# Reading a Helix-Turn-Helix Surface: An Antibody Fv Case Study

The target is a DNA-binding helix-turn-helix protein from Oscillospiraceae, and the sequence below may be only one domain of it. The binder is an antibody Fv, with a heavy chain (H:) and a light chain (L:). All structures and binding effects described here were computed; none was measured.

Target sequence: MDMGSGQVFDFGLRLRKLRENKHLSQEELGKRVGVTKGSIYRYENNVQSPSLETARKLAVVLGTTLDNLAGLEDGVVIRLPNLSEAEEAALREFIRRFIS

Starting binder: VH: QVQLQQSDAELVKPGASVKISCKASGYGSTDYAMHWVKQKPEQGLEWIGYIDPFEGDIKYNEKFKGKATLTADKSSSTAYMQLNSLTSEDSAVYFCKMRFAGYWGQGTTLTVSS VL: DIVMTQSQKFMSTSLGNRVSVTCKASQNIENTVAWFQQKPGQSPKTLIYSASTRYSGVPDRFTGSGSGTDFTLTINNVQSEDLAEYFCQQALNLQGTFGGGTKLEIK

Co-folded model of the target and the binder:
């Protein structure tokens, strides 16, 4: 295993990538979230972190979860409430076969 | 693991121009703001400017306006700095770096010699 | 223009000691300061950003503190590989002004 393949979460890069994918300028994102362009700069450069309130707004505007924005989520998460145990087991087996 | 690879050392004559490259590779290969910094052997670090291809922003330290020209090629993830009208005062090591607190290139030594 | 001042140009210490490198901003820059390490013959490496947040892969013996105008990089349990020059940089604006540097020597 290549030990150099370990990935460290970089909040600034995650934020910038999400913003670029939405085709928003730093100024436009700032306006939608209620912070200055300078604040978005600093978040994306990892020299200042947003407040929790601002991070929630960023996640909403960028169409993502707070967990994804904050690097707490790896892979795809699907929430399927109200499954029976049999249904859950069947779905888990399907996903396992499909992904592997 | 973003990596920044700069072009090789240059030896040039006064009055010439040189173009230093900085190629980014790694995470996402997205176009980031690229900063340029000058370091002379007996002196500290000086910020030259930055270019952000996505924002369309280019900013220069007033000291380097007219001396440095920053460009970027988004398709190759390569930023460039051209230094014009070279004098011995331009002899230095030049670094690219991604973001303020990010990754640094290995440096490109420029020697201006008559 | 925001001036970043590192009042001590040279510092000397012994292995295992604690040393503190200071940096003063000419105006309030909140916590928008970064610290860099440059070993002889190498490019700078980021140590600290946002005044106190360690960059990826930086040992926990490096800590940053301060806000406003007065900032400190503290190196606990100094190791031989910490022989380097240390710079601060303000990140409040794009100008990104550097301090003059502090060279750390180790006996």
């Amino acid at each position: 295993m290549d030990m150099g393949s370990g990935q460290v979460f970089d909040f600034g890069l995650r934020l910038r990538k999400l913003r670029e994918n939405k085709h928003l300028s730093q100024e436009e994102l700032g306006k939608r979230v209620g912070v200055t362009k300078g604040s978005i700069y600093r978040y994306e450069n990892n020299v200042q972190s947003p407040s929790l309130e601002t991070a929630r707004k960023l996640a909403v505007v960028l169409g993502t979860t707070l967990d994804n924005l904050a690097g707490l989520e790896d892979g795809v998460v699907i929430r399927l409430p109200n499954l029976s145990e049999a249904e859950e087991a069947a779905l888990r087996e399907f996903i396992r076969r499909f992904i592997s | 693991q973003v990596q920044l690879q700069q072009s090789d050392a240059e030896l040039v004559k006064p009055g010439a121009s040189v173009k230093i490259s900085c190629k980014a590779s790694g995470y996402g290969s997205t176009d980031y703001a690229m900063h340029w910094v000058k370091q002379k052997p007996e002196q500290g670090l000086e910020w030259i400017g930055y270019i952000d291809p996505f924002e369309g922003d280019i900013k220069y330290n007033e000291k380097f306006k007219g001396k440095a020209t920053l460009t970027a090629d988004k398709s190759s993830s390569t930023a460039y700095m051209q230094l014009n009208s070279l004098t011995s005062e331009d002899s230095a090591v030049y670094f690219c770096k991604m973001r303020f607190a990010g990754y640094w290139g290995q440096g490109t030594t420029l020697t201006v010699s008559s | 223009d925001i001036v970043m001042t590192q009042s001590q140009k040279f510092m000397s210490t012994s292995l295992g000691n604690r040393v503190s490198v200071t940096c003063k901003a000419s105006q309030n820059i909140e916590n928008t300061v970064a610290w860099f390490q440059q070993k002889p013959g190498q490019s700078p490496k980021t140590l600290i950003y946002s005044a106190s947040t360690r960059y990826s892969g930086v040992p926990d013996r490096f800590t940053g503190s301060g806000s406003g105008t007065d900032f400190t990089l503290t190196i606990n349990n100094v190791q031989s590989e910490d022989l380097a020059e240390y710079f601060c940089q303000q990140a409040l604006n794009l100008q990104g002004t550097f301090g003059g540097g502090t060279k750390l020597e180790i006996k």

Residues are numbered sequentially along each chain, not by an antibody scheme.

The binder sat on a surface formed by target helix residues from F11 to N21 and Y41 to N45, together with the loops around V8 to D10 and N46 to S49. The heavy chain supplied most of the charge: H:D52 paired with target R16, H:E55 with R19 and H:R99 with D10. H:F100 packed on N45 and V47. The light chain covered the N46–S49 loop, chiefly through L:S50, while L:S56 lay against V8.

## Round 1: H:D31Y + H:A33Y + H:R99H

In the presence of H:D31Y + H:A33Y + H:R99H, predicted binding to the target appeared far stronger, and all three edits were carried forward. In CDR-H1, H:D31 had made only a backbone hydrogen bond to R16; H:Y31 packed on R16 and E20. H:A33 had no steady contact, whereas H:Y33 hydrogen-bonded to Q26 and packed on Y41, E44 and N45. In CDR-H3, H:H99 gave up the salt bridge with D10 but kept its packing on L13 and N45. The added aromatic surface probably helped, though the edits were not separated.

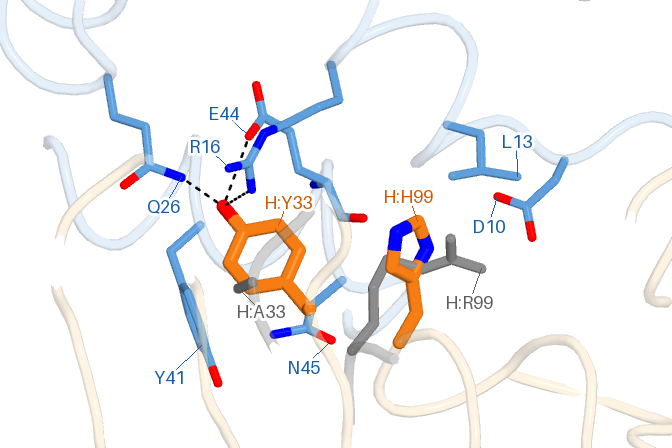
H:R99H and H:A33Y beside target D10, L13, R16, Q26, Y41, E44 and N45; old side chains are gray, new ones orange and target residues blue. Throughout, dashed lines are the polar contacts of just the one model drawn; some don't hold up in repeat predictions, and the text doesn't count them.

## Round 2: H:D52S + L:S50I

The binder bearing H:D52S + L:S50I was predicted to stick to the target far worse than the current lead, so neither edit was kept. H:D52, in CDR-H2, held a salt bridge with R16, and L:S50, in CDR-L2, packed on Q48. The variant's modelled pose was too uncertain to show what replaced them. Serine carries no charge to pair with R16, a likely part of the loss, but the share due to L:S50I is unknown.

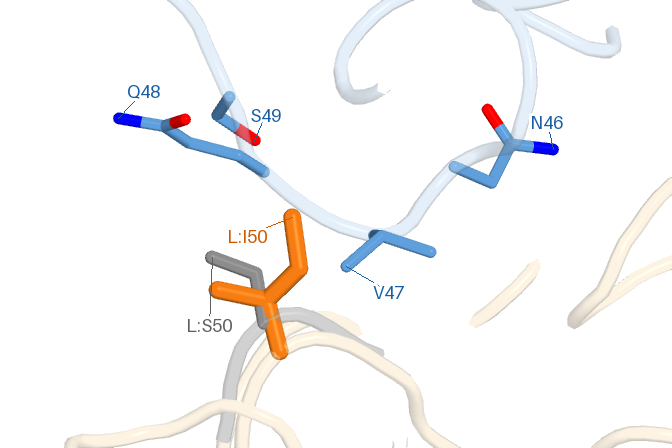
L:S50I beside target N46, V47, Q48 and S49.

## Round 3: H:Y27F + H:A101Q

For binding to the target, H:Y27F + H:A101Q was predicted to be strongly detrimental, and the current lead stood. H:Y27, in CDR-H1, packed on L13; H:A101, in CDR-H3, used its backbone to hydrogen-bond to N46. Phenylalanine keeps the ring, so the larger, polar glutamine may have been the harder change to absorb. That is only a guess, since the variant gave no dependable pose and the pair was not split.

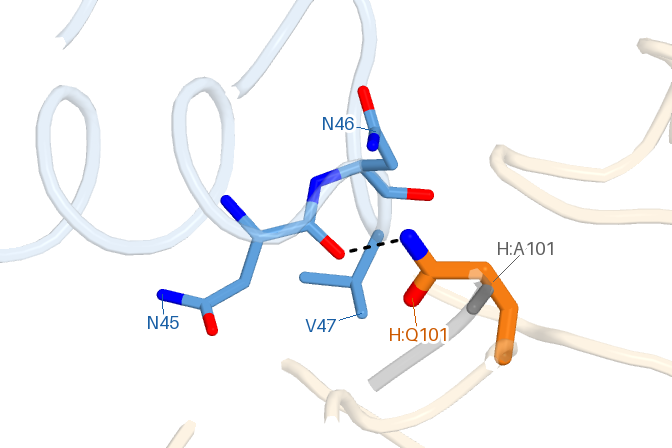
H:A101Q beside target N45, N46 and V47.

## Round 4: H:F54L

The binder with H:F54L was expected to bind the target far less avidly than the current lead, and the edit was dropped. In CDR-H2, both phenylalanine and leucine packed on E20, but the modelled pose shifted. H:M98 and H:H99 lost their packing on L13, and H:H99 also left G12. H:H35 and L:L94 gained contacts with Y41. Leucine's smaller, non-aromatic side chain may not have supported the original placement; the local contact alone does not explain the drop.

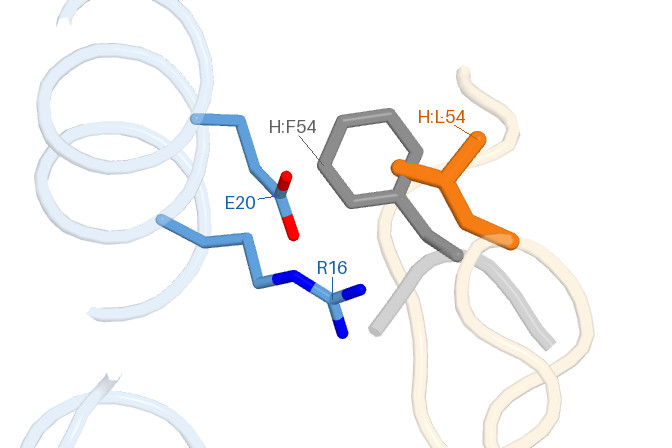
H:F54L beside target R16 and E20, with the old binder laid onto the new pose.

## Round 5: L:S56R

When L:S56R was introduced into the current lead, predicted binding to the target declined sharply, and L:S56 stayed. This CDR-L2 serine packed on F9 and hydrogen-bonded to its backbone through the side chain. Arginine kept the packing but not the hydrogen bond, and neighboring L:Y55 lost its contact with D10. A side chain this much larger probably crowded a spot that suited a small one.

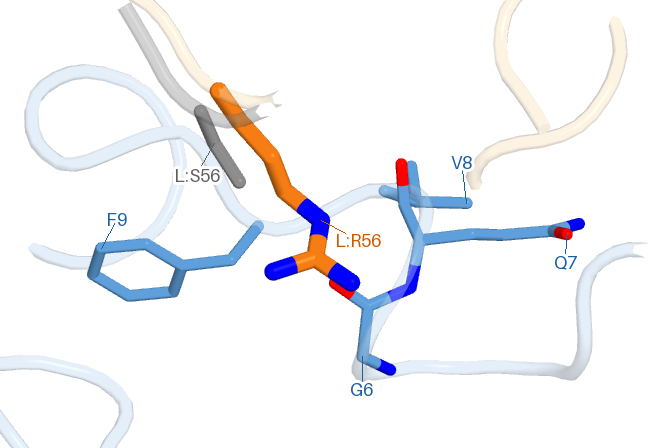
L:S56R beside target G6, Q7, V8 and F9.

## Round 6: H:Y27D + H:H99I + L:E30R

In the presence of H:Y27D + H:H99I + L:E30R, predicted binding to the target appeared far weaker, and the current lead was retained. H:Y27 packed on L13. H:H99 packed on G12, L13 and N45 and hydrogen-bonded to the backbone of E44. L:E30, in CDR-L1, paired with R42 and hydrogen-bonded to Q48. Placing arginine opposite R42 sets like charges together, a plausible source of trouble, but the pose was unreliable and the three effects remain entangled.

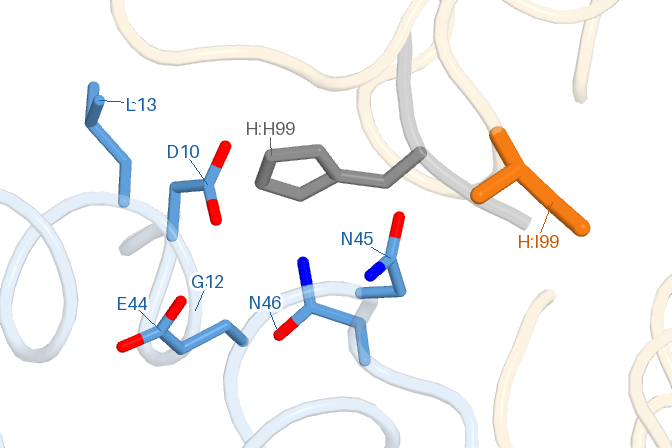
H:H99I beside target D10, G12, L13, E44, N45 and N46.

## Round 7: H:Y27R + L:A91W

The binder bearing H:Y27R + L:A91W was predicted to stick to the target far worse than the current lead, so both edits were set aside. H:Y27 offered an aromatic face to L13, and L:A91, in CDR-L3, packed on V47. Arginine is a poorer match for a greasy leucine, and tryptophan is far bulkier than alanine. Either could have hurt; without a trustworthy pose, this round could not say which.

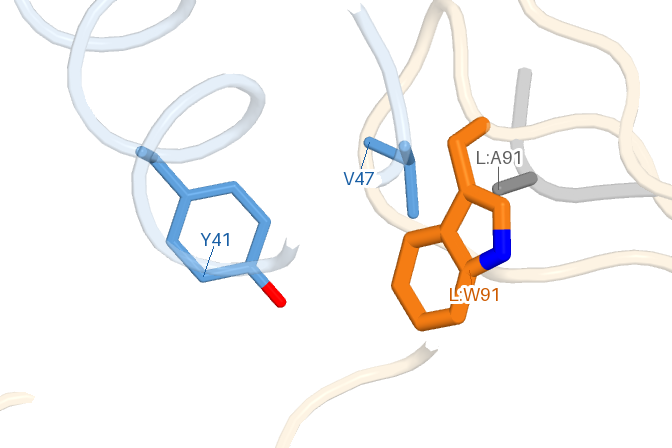
L:A91W beside target Y41 and V47.

## Round 8: L:A91W

For binding to the target, L:A91W was predicted to be strongly detrimental, and alanine remained. Here the edit stood alone, so the light-chain change was enough by itself to produce a large predicted loss. Alanine's modest packing on V47 probably depended on its small size, leaving little room for a large ring system. Where the tryptophan would go could not be modelled with assurance.

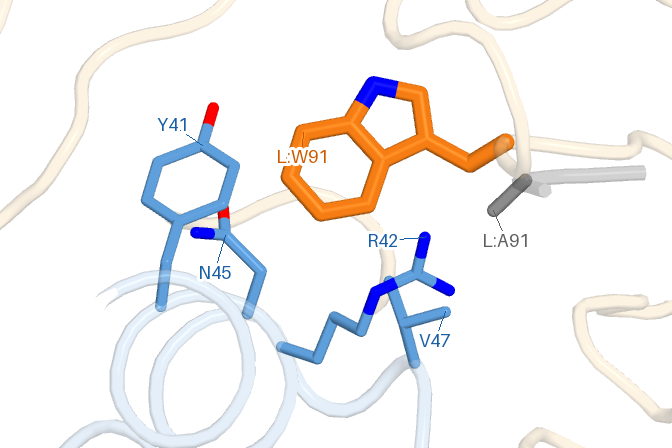
L:A91W beside target Y41, R42, N45 and V47.

## Round 9: H:E55Y

The binder with H:E55Y was expected to bind the target far more avidly than the current lead, and it became the new lead. In CDR-H2, H:E55 had paired with R19 and packed on Q26. H:Y55 instead packed on E20 and hydrogen-bonded to it. H:Y32 gained a backbone hydrogen bond to R16 and H:Y103 packed on D10, while H:F54 left E20. Tyrosine probably suited this spot by offering both a ring and a polar group without glutamate's negative charge beside E20.

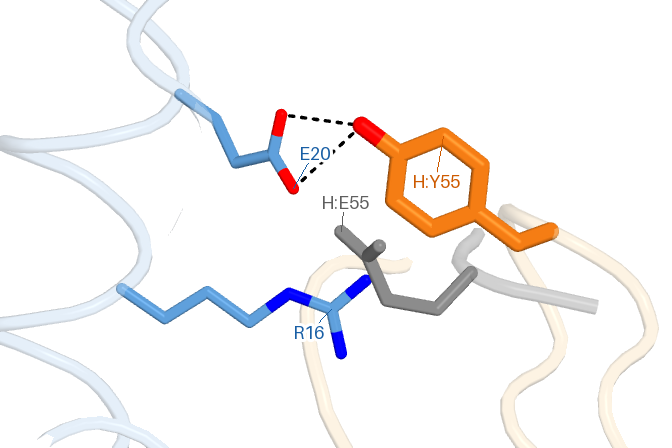
H:E55Y beside target R16 and E20, with the old binder laid onto the new pose.

## Round 10: H:Y31V + H:Y50F + L:L94V

When H:Y31V + H:Y50F + L:L94V was introduced into the current lead, predicted binding to the target declined, and none of the edits was kept. H:Y31 had packed on R16, K17 and E20; valine made no steady contact. H:F50 still packed on Y41 but lost the hydrogen bond to it, and L:V94 lost its predecessor's packing on Y41. Smaller side chains and a missing hydroxyl plausibly thinned the interface, in proportions that cannot be assigned.

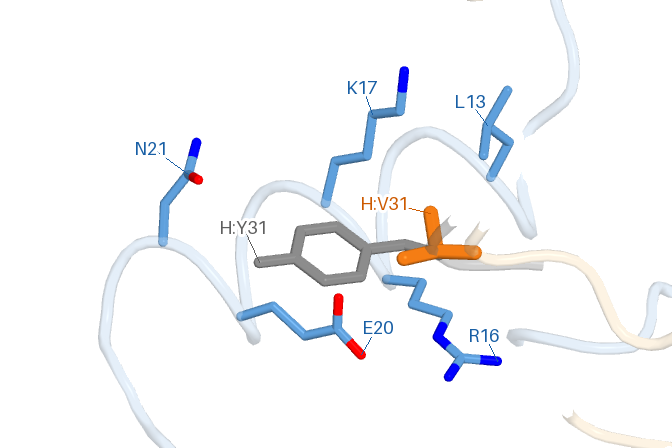
H:Y31V beside target L13, R16, K17, E20 and N21.

## Round 11: H:F100Y + H:Y103F

In the presence of H:F100Y + H:Y103F, predicted binding to the target appeared stronger, and both CDR-H3 edits joined the lead. H:Y100 kept the backbone hydrogen bonding to N45 and the packing on N45 and V47. H:F103 still packed on V8 and D10 but lost a side-chain hydrogen bond to the V8 backbone. The listed contacts therefore do not explain the gain, nor show which edit brought it.

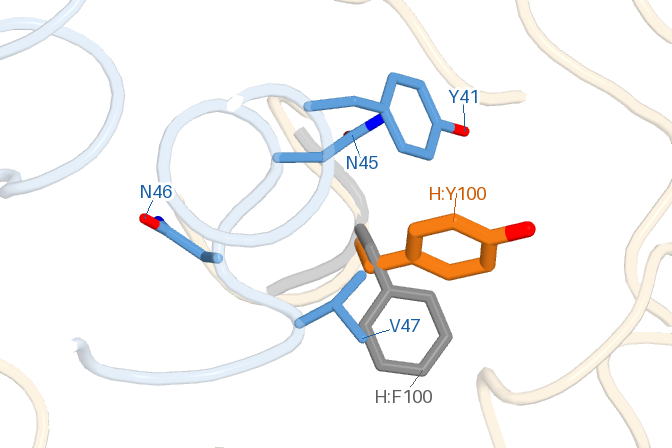
H:F100Y beside target Y41, N45, N46 and V47.

## Round 12: H:Y100T + L:Y55N

The binder bearing H:Y100T + L:Y55N was predicted to stick to the target far worse than the current lead, which was left unchanged. H:Y100 packed on N45 and V47; L:Y55 packed on V8 and D10 and hydrogen-bonded to D10. Both edits replaced an aromatic ring with a small polar side chain, and the lost packing surface probably mattered. The variant's pose was too doubtful to divide the blame.

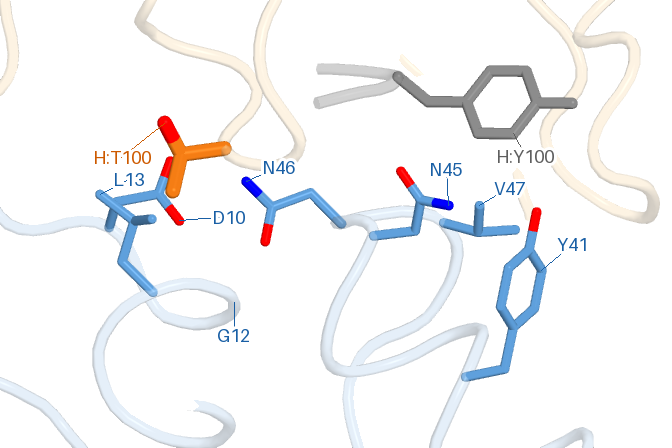
H:Y100T beside target D10, G12, L13, Y41, N45, N46 and V47, with the variant laid onto the earlier pose.

## Round 13: H:Y33M + L:T32H

For binding to the target, H:Y33M + L:T32H was predicted to be strongly detrimental, and the lead kept both original residues. H:Y33 hydrogen-bonded to Q26 and packed on Y41, E44 and N45, while L:T32, in CDR-L1, packed on V47 and Q48. Methionine can pack but has neither a ring nor a hydroxyl, which may account for part of the loss. The histidine's contribution is unresolved.

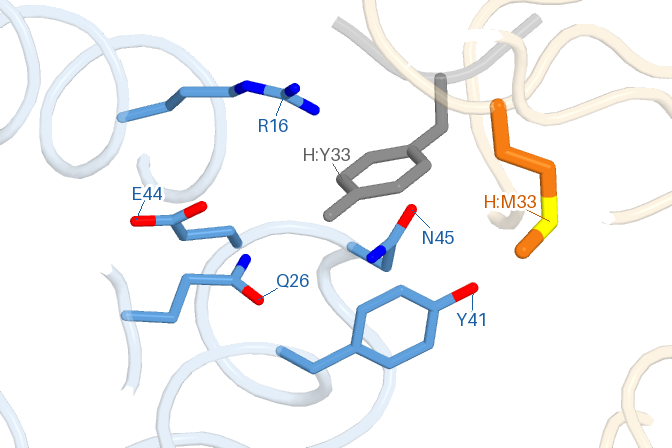
H:Y33M beside target R16, Q26, Y41, E44 and N45.

## Round 14: H:A101N + L:L92E

The binder with H:A101N + L:L92E was expected to bind the target less avidly than the current lead, so the edits were not adopted. On paper they added contacts: H:N101 made more hydrogen bonds to N45 and N46, and L:E92 formed a salt bridge with R42, which L:L92 had merely grazed. Elsewhere, H:Y27 and H:Y32 lost contacts with L13, and H:H99 lost packing on N46. The contacts do not settle why the balance was unfavorable.

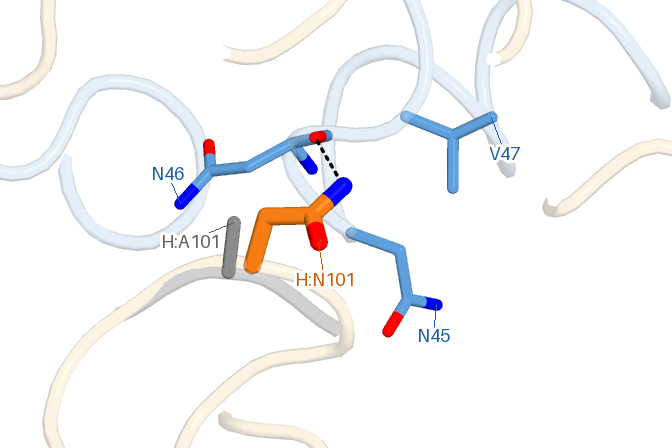
H:A101N beside target N45, N46 and V47.

## Round 15: L:E30S + L:S50T + L:Y55V

When L:E30S + L:S50T + L:Y55V was introduced into the current lead, predicted binding to the target declined sharply, and all three were discarded. L:E30 paired with R42, L:S50 packed on Q48 and hydrogen-bonded to the S49 backbone, and L:Y55 reached V8 and D10. Serine cannot replace glutamate's charge, nor valine tyrosine's ring and hydroxyl; these losses probably contributed. No firm pose was available to rank them.

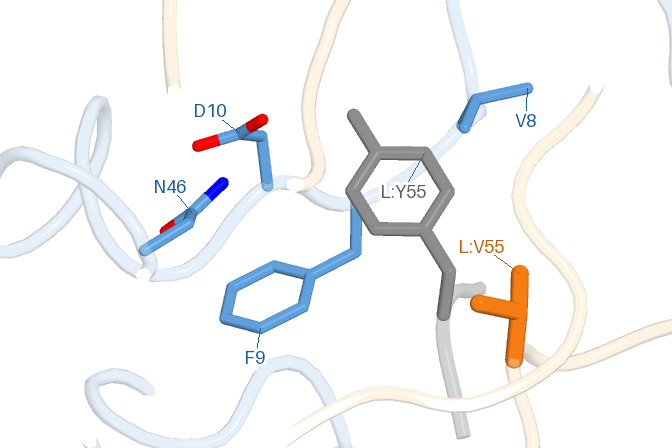
L:Y55V beside target V8, F9, D10 and N46, with the variant laid onto the earlier pose.

## Round 16: H:Y33D + H:Y55E + H:Y100W

In the presence of H:Y33D + H:Y55E + H:Y100W, predicted binding to the target appeared far weaker, and the lead was untouched. H:Y33 packed near E44, and H:Y55 packed on and hydrogen-bonded to E20. Introducing two acids beside these target acids probably brought repulsion as well as lost aromatic surface. H:Y100W kept an aromatic at its position, but its own effect cannot be isolated, and the new contacts could not be modelled reliably.

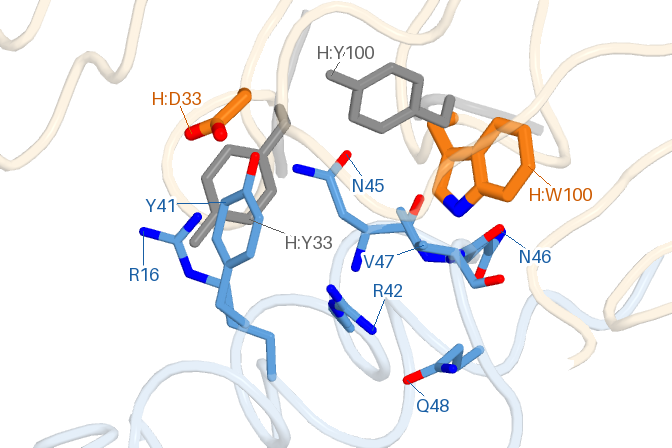
H:Y33D and H:Y100W beside target R16, Y41, R42, N45, N46, V47 and Q48, with the variant laid onto the earlier pose.

## Round 17: H:Y33R + H:G102Y + L:S50Q

The binder bearing H:Y33R + H:G102Y + L:S50Q was predicted to stick to the target far worse than the current lead, and no edit was retained. H:Y33 held its place among Q26, Y41, E44 and N45; H:G102 only brushed D10 and N46; L:S50 lay against Q48 and S49. All three replacements were bulkier or longer than what they replaced, so crowding is a reasonable suspicion, but the unclear pose leaves it untested.

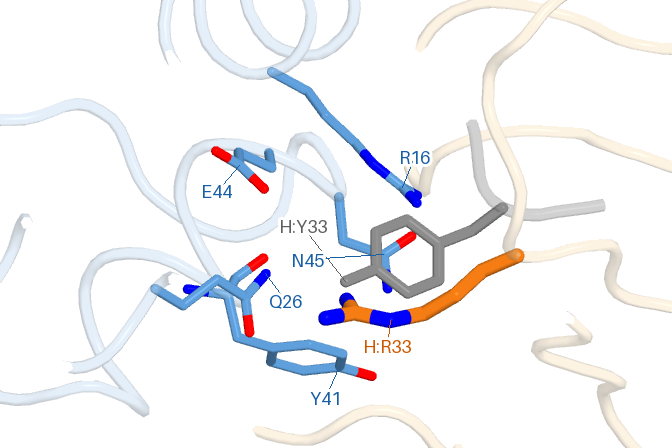
H:Y33R beside target R16, Q26, Y41, E44 and N45, with the variant laid onto the earlier pose.

## Round 18: H:Y33D + H:H99R + H:Y100F

For binding to the target, H:Y33D + H:H99R + H:Y100F was predicted to be strongly detrimental, and the lead survived intact. H:H99 hydrogen-bonded to D10 and packed on G12, L13, N45 and N46. Arginine and phenylalanine restored the starting residues at 99 and 100, whereas aspartate was new at 33. An acid replacing a ring near E44 is a plausible cause, but the edits were tested only together and the pose was uncertain.

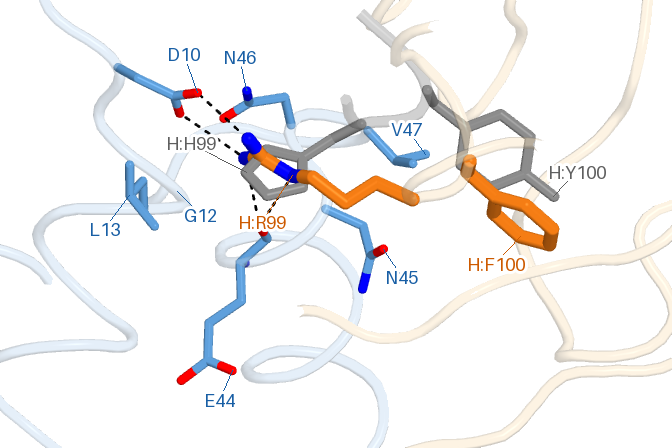
H:H99R and H:Y100F beside target D10, G12, L13, E44, N45, N46 and V47.

## The final design

The best design was the one reached in round 11, carrying H:D31Y + H:A33Y + H:E55Y + H:R99H + H:F100Y + H:Y103F. It was predicted to bind far better than the start.

Final binder: VH: QVQLQQSDAELVKPGASVKISCKASGYGSTYYYMHWVKQKPEQGLEWIGYIDPFYGDIKYNEKFKGKATLTADKSSSTAYMQLNSLTSEDSAVYFCKMHYAGFWGQGTTLTVSS VL: DIVMTQSQKFMSTSLGNRVSVTCKASQNIENTVAWFQQKPGQSPKTLIYSASTRYSGVPDRFTGSGSGTDFTLTINNVQSEDLAEYFCQQALNLQGTFGGGTKLEIK

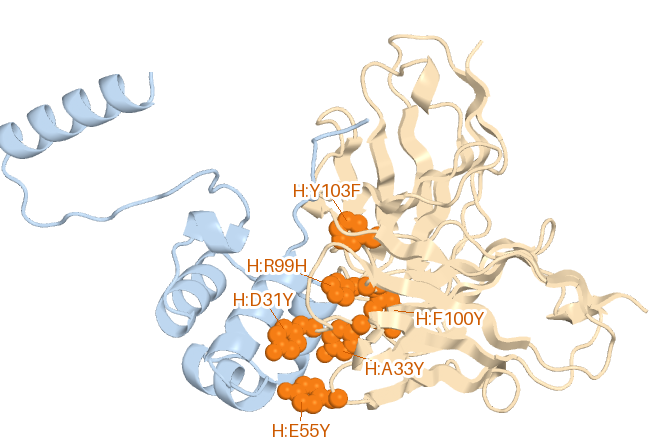
The whole final complex, with the target pale blue, the binder pale orange and the side chains that differ from the start shown as orange spheres.

## What this target wants from a binder

The predictions favor a heavy chain rich in tyrosine. H:Y31 and H:Y55 meet the R16–E20 helix face, and H:Y33 fills the space among Q26, Y41, E44 and N45. The clearest evidence is at position 55, where tyrosine alone gave a large predicted gain over glutamate. At 33, methionine, aspartate and arginine all appeared in much weaker designs, though always with other edits.

CDR-H3 appears to want H:H99 against G12 and L13, and an aromatic at 100 over N45 and V47. Tyrosine is the favored choice at 100, but its advantage over phenylalanine or tryptophan was never isolated. H:F54 is better supported: leucine alone was predicted to cost a great deal. Keeping H:D52 opposite R16 and L:E30 opposite R42 also looks prudent, since these are complementary charges, although their replacements were tested only in combinations.

On the light chain, the predictions favor small residues where the fit is close. L:A91 beside V47 and L:S56 beside V8 and F9 each fared much worse when enlarged alone. L:S50 may belong with them, and L:Y55 seems worth keeping for V8 and D10, both with less certainty. The things to avoid are bulk at these tight light-chain positions, acids facing E20 or E44, and the assumption that more listed contacts must mean stronger predicted binding.